Student: A tryptophan sits beside a methionine on a helix of this target, a polymerase nucleotidyl transferase domain-containing protein from bacterium BMS3Abin04.

The target is: MVTRETRLIIKKYILELEKNGLEISKVFLFGSHAYGTPSKDSDIDLLIISPQFDSKDREKYSAILWMATETVDYLIEPIGVGENFFNSNEFSPLLDLVKAKGLEIAA

The starting minibinder, 93 residues long, is: SEERKREIKRIKKIIRMLKFFINLDDDTLKSLFELILKRFKRYEKKHKATEEFKKLLEKLEEIKKNGQDVDEIRKVLREFIEYFEKLLKELEQ

How does it meet that tryptophan?

Tutor: The binder's first helix lays Met17 against the target's Trp66 and Met67, and offers basic side chains to the target's Asp41, Asp43 and Glu77. Its second helix runs past the target's Lys60, Met67 and Thr71. These structures, and every verdict on whether an edit strengthens, weakens or preserves binding, are computed rather than measured. Each round is compared with the best design so far, the baseline.

Student: In what direction, if any, would L24F with I36R move binding?

Tutor: Predicted binding stays put, so neither is kept. In the binder's loop, Phe24 adds the target's Ala63 to leucine's contact with Glu59. On the second helix, Ile36 only grazes the target's Met67, whereas arginine rests against it and pairs with Glu70. Binder Phe20 and Lys13 lose some packing, which may offset those gains.

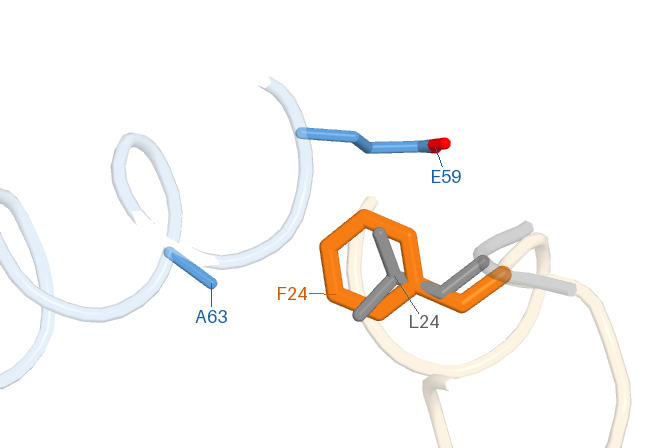
L24F is shown with the old side chain gray, the new one orange, and the target's Glu59 and Ala63 blue. In every panel, a dashed line is a polar contact in that particular model; some don't hold up in repeat predictions, and the text doesn't count them.

Student: Say we put N66E into the binder. Gain, loss, or no real change?

Tutor: No real change is predicted, and the baseline stands. This position is on the third helix, where neither asparagine nor glutamate makes lasting contact with the target.

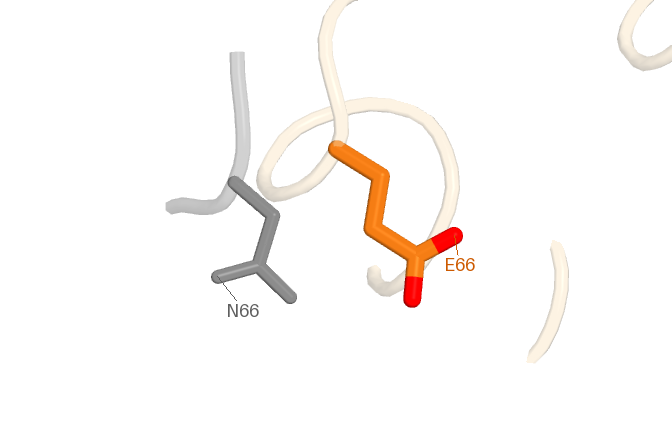
N66E is shown with no target residue near enough to draw.

Student: Imagine a version differing only by R16E and L35W. How would its affinity compare?

Tutor: Lower affinity is expected, so both are dropped. In the baseline, binder Arg16 lies against the target's Trp66 and pairs with Glu77, while binder Leu35 touches the target's Met67. The variant cannot be placed reliably. Charge repulsion or crowding by the large ring is plausible, but this round cannot separate them.

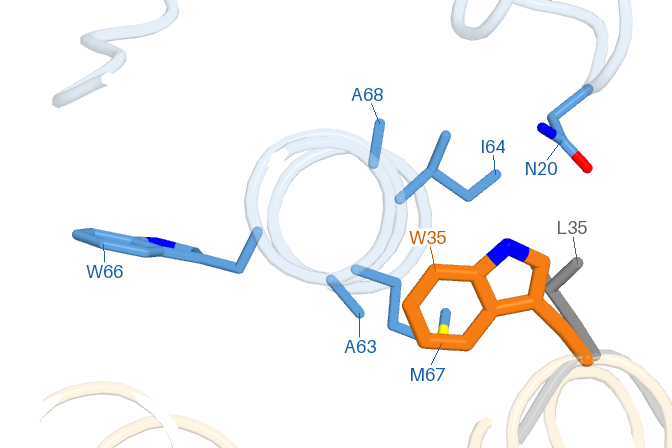
L35W is overlaid on the earlier design's pose, near target residues including Asn20, Trp66 and Met67.

Student: Which way would R10H move binding?

Tutor: Upward, by prediction, and it joins the baseline. Arg10, on the first helix, leans on the target's Tyr74. Histidine keeps that contact and adds a hydrogen bond to the target's Glu70, so a compact polar ring seems to suit this spot. Meanwhile, binder Arg39 leaves Glu70 for the target's Glu16 and Thr71.

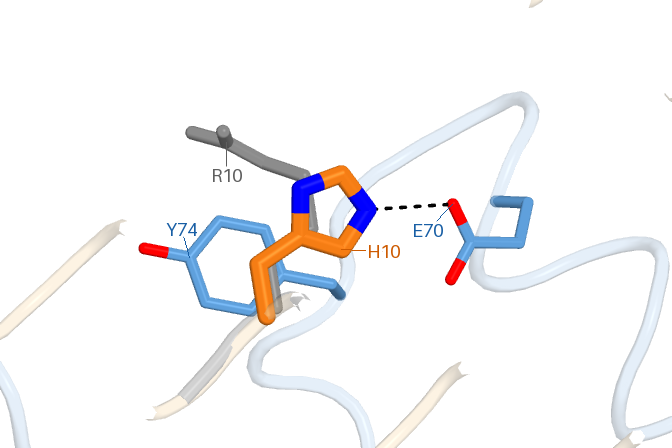
R10H is shown with the target's Glu70 and Tyr74.

Student: Suppose we add R6Y. Gain, loss, or neither?

Tutor: A large predicted loss, so Arg6 stays. From the first helix, it forms a salt bridge with the target's Asp41 and a backbone hydrogen bond to Tyr74. With tyrosine there is no trustworthy bound arrangement to inspect. The bulky ring may fit poorly against these target loops, but that is an inference.

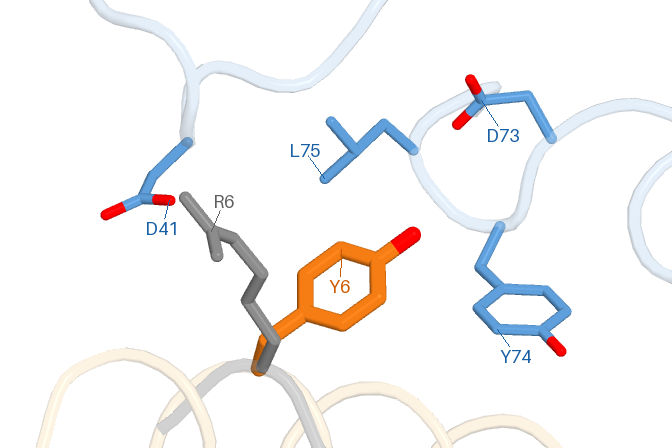
R6Y is shown with the target's Asp41, Asp73, Tyr74 and Leu75.

Student: How would a version differing only by R42H compare?

Tutor: Its computed affinity is higher, and the edit is carried forward. Arg42, on the second helix, rests on the target's Thr71, while histidine only brushes Glu70 and Thr71. The contacts don't explain the improvement.

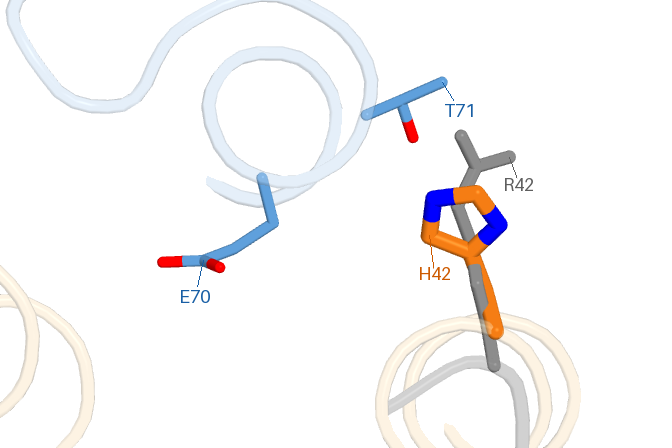
R42H is shown with the target's Glu70 and Thr71.

Student: In what direction would F21L take binding?

Tutor: Sharply upward in the prediction, giving a new baseline. Phe21, on the first helix, touches the target's Ala63 and Met67, and leucine keeps only Met67. Binder Leu32 now reaches that methionine too, and binder Lys13 gains a salt bridge to the target's Asp43. The smaller hydrophobic side chain may let both helices settle better.

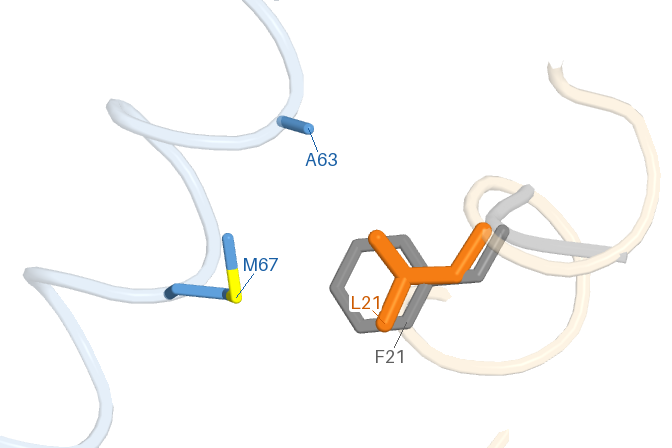
F21L is shown with the target's Ala63 and Met67.

Student: Say we introduce S31E. Gain, loss, or no real change?

Tutor: No real change is computed, so serine stays. On the second helix, it scarcely reaches the target's Lys60, whereas glutamate forms a salt bridge with it. Binder Leu32 loses its contact with the target's Met67. Surface charge pairs often yield little, since water already solvates both partners well.

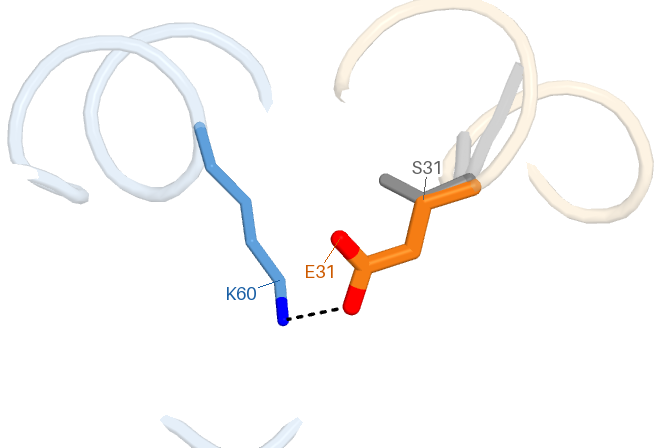
S31E is shown with the target's Lys60.

Student: Picture the baseline with L37I and R39V. How would its affinity compare?

Tutor: Higher affinity is predicted, and both second-helix edits are kept. Position 37 has no stable target contact either way. Val39 gives up arginine's polar links to the target's Glu16 and Thr71, and sits against Met67 and Glu70. Binder His42 gains a hydrogen bond to the backbone of Thr71. Compact packing may help, though neither edit can take the credit alone.

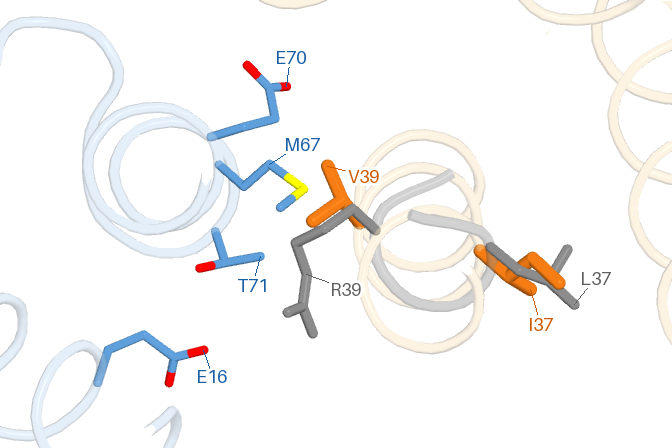
R39V and L37I are shown with the target's Glu16, Met67, Glu70 and Thr71.

Student: Which way, if any, would R16G with E62K move binding?

Tutor: Neither way, as modelled, and the baseline holds. Glycine loses arginine's salt bridge to the target's Glu77 and most of its contact with Trp66. Binder Lys13 trades the target's Asp43 for hydrogen bonds to Thr69 and the Ile76 backbone, perhaps compensating. Position 62, on the binder's third helix, engages the target in neither form.

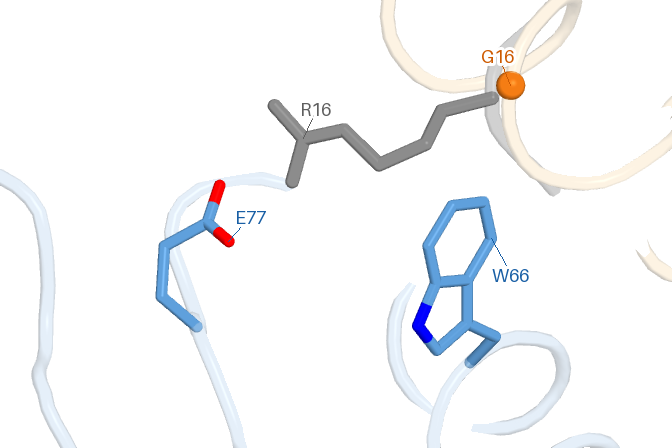
R16G is shown with the target's Trp66 and Glu77.

Student: Suppose we build in I14V and F20P. Gain, loss, or neither?

Tutor: No real change is expected, and neither is adopted. On the first helix, valine retains little of isoleucine's contact with the target's Glu70, and proline gives up phenylalanine's packing against Glu59, Ser62 and Ala63. Proline also tends to disrupt helices, so the contacts leave this tolerance unexplained.

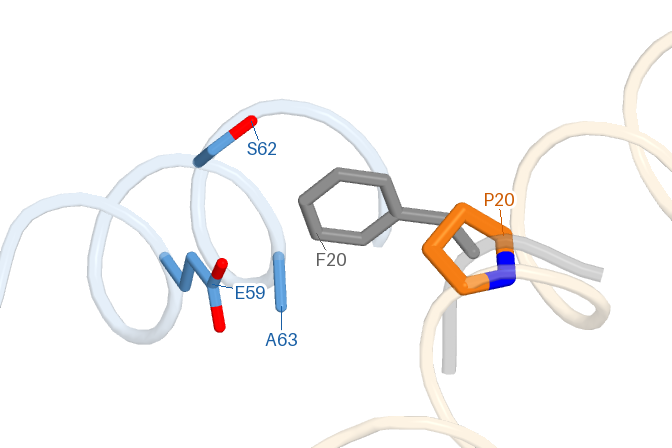
F20P is shown with the target's Glu59, Ser62 and Ala63.

Student: Imagine F20W as the only difference. How does affinity compare?

Tutor: It is predicted to be lower, so Phe20 remains. Tryptophan keeps the target's Ser62 and Ala63 but loses Glu59, and binder Lys13 loses its bridge to the target's Asp43. Since the proline variant tolerates losing this packing, excess bulk is a likelier cause than a missing contact.

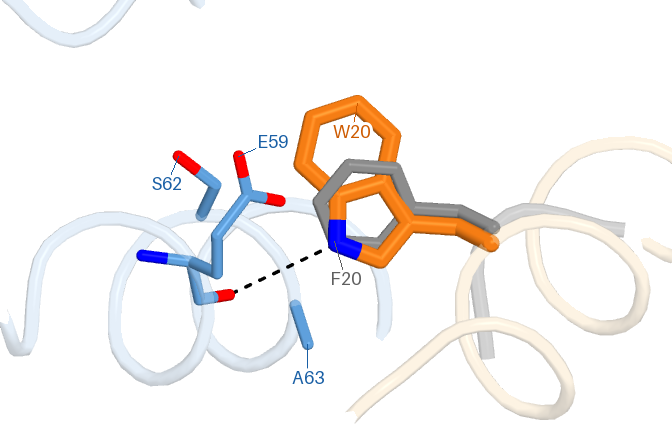
F20W is shown with the target's Glu59, Ser62 and Ala63.

Student: In what direction would K13D move binding?

Tutor: Downward, by prediction, so it is dropped. From the first helix, Lys13 bridges the target's Asp43 and Glu77 and hydrogen-bonds to the backbone of Tyr74. Aspartate loses all that and puts a negative charge near Glu77, which probably repels it. Binder Lys9 also loses its hold on the target's Asp41 backbone and Leu75, though it picks up Glu77.

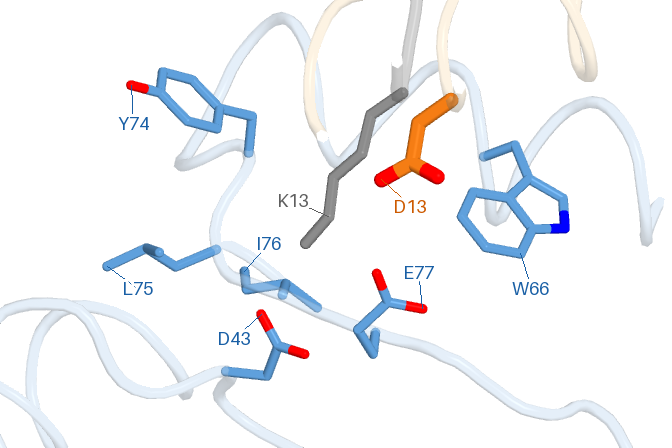
K13D is shown with target residues including Asp43, Tyr74 and Glu77.

Student: Say we make R6E. Gain, loss, or no real change?

Tutor: No real change in modelled binding, and arginine stays. Glutamate replaces the salt bridge to the target's Asp41 with a like charge, yet still touches it and keeps the backbone hydrogen bond to the target's Tyr74. That suggests tyrosine's trouble here comes from its shape more than from the lost charge.

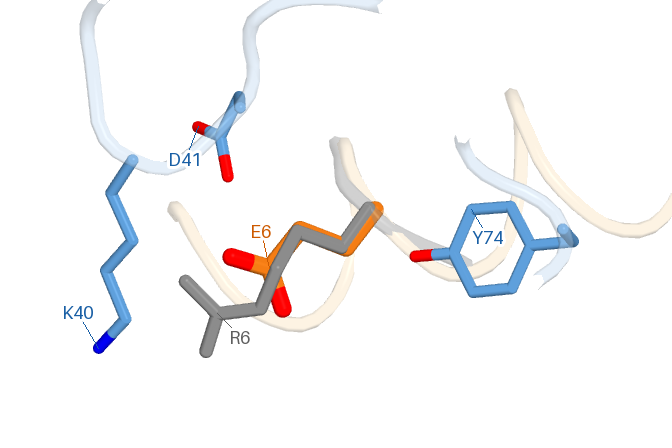
R6E is shown with the target's Lys40, Asp41 and Tyr74.

Student: How would the present baseline compare if it carried S31E?

Tutor: Predicted affinity is comparable, so it is again left out. Glutamate turns serine's glancing contact with the target's Lys60 into a salt bridge, and binder Leu24 reaches the target's Ala63. On both baselines, the extra bridge brings no evident benefit.

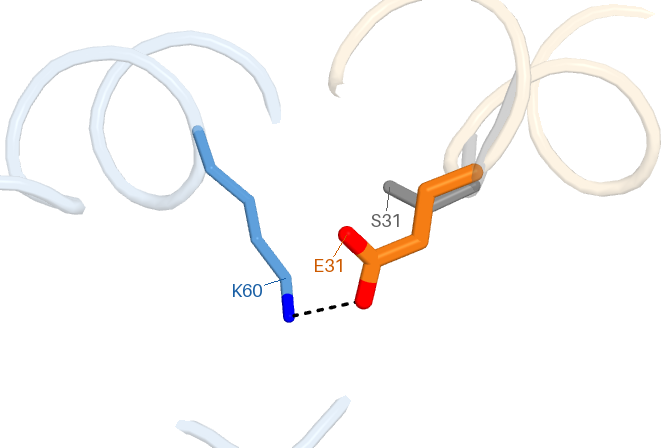
S31E is shown beside the target's Lys60.

Student: Which way would R16G alone move binding?

Tutor: It stays level in the prediction, and the baseline is unchanged. The bridge to the target's Glu77 goes, along with most contact with Trp66. Binder Phe20 now meets that tryptophan, and binder Lys13 again swaps the target's Asp43 for Thr69 and Ile76. Neighbours seem able to cover for the arginine.

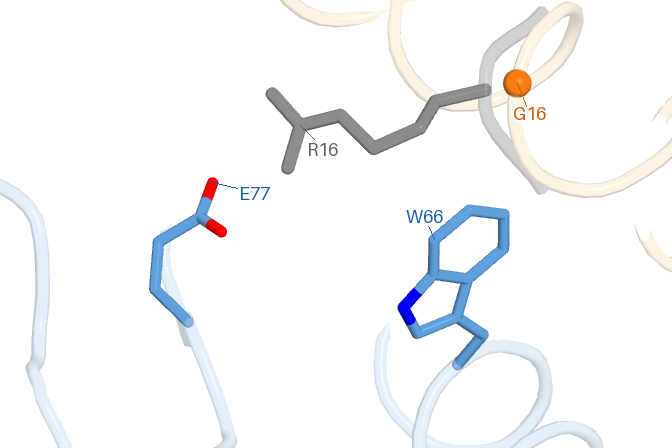
R16G is shown beside the target's Trp66 and Glu77.

Student: Suppose we add D25S. Gain, loss, or neither?

Tutor: Neither, as computed, so it is not kept. Asp25, in the binder's loop, has no persistent target contact. Serine hydrogen-bonds to the target's Glu59 through both side chain and backbone, and binder Thr28 joins in. These bonds may simply replace ones made with water.

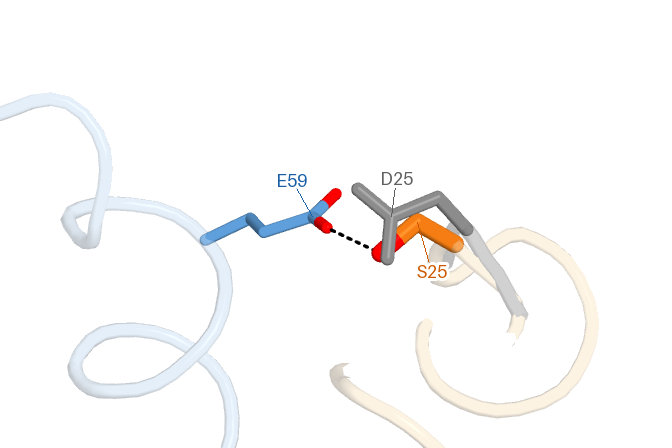
D25S is shown with the target's Glu59.

Student: Which design comes out best overall?

Tutor: The one carrying R10H, F21L, L37I, R39V and R42H. It is predicted to bind far better than the start, with a confidently modelled interface.

Its sequence is: SEERKREIKHIKKIIRMLKFLINLDDDTLKSLFELIIKVFKHYEKKHKATEEFKKLLEKLEEIKKNGQDVDEIRKVLREFIEYFEKLLKELEQ

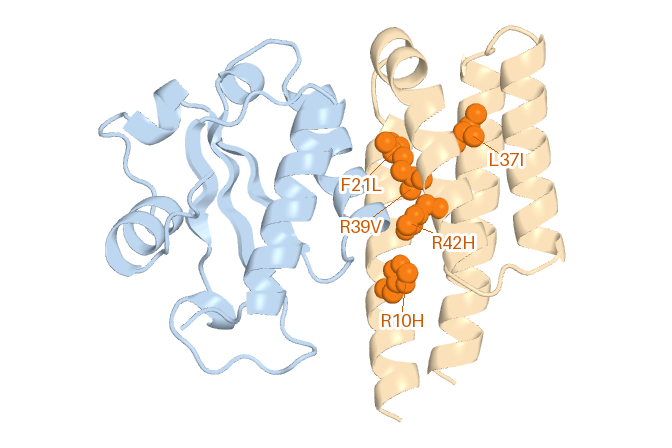
The final complex is shown with the target pale blue, the binder pale orange, and side chains that differ from the start as orange spheres.

Student: So what does this target want from a binder?

Tutor: The predictions favor moderately sized hydrophobic side chains around the target's Met67, supplied by binder Met17, Leu21, Leu32, Leu35 and Val39. Leucine in place of phenylalanine at 21 is the clearest single gain. They also favor a positive side chain at binder position 13, facing the target's Asp43 and Glu77, with binder Lys9 alongside. Histidine is preferred to arginine at binder position 10, against the target's Glu70 and Tyr74, and at 42, beside the target's Thr71.

Extra polar contacts to the target's Glu59 or Lys60 bring no predicted gain, and the salt bridges from binder positions 6 and 16 each appear dispensable. In the binder, the predictions argue against aspartate at 13, tyrosine at 6, tryptophan at 20, and glutamate at 16 combined with tryptophan at 35.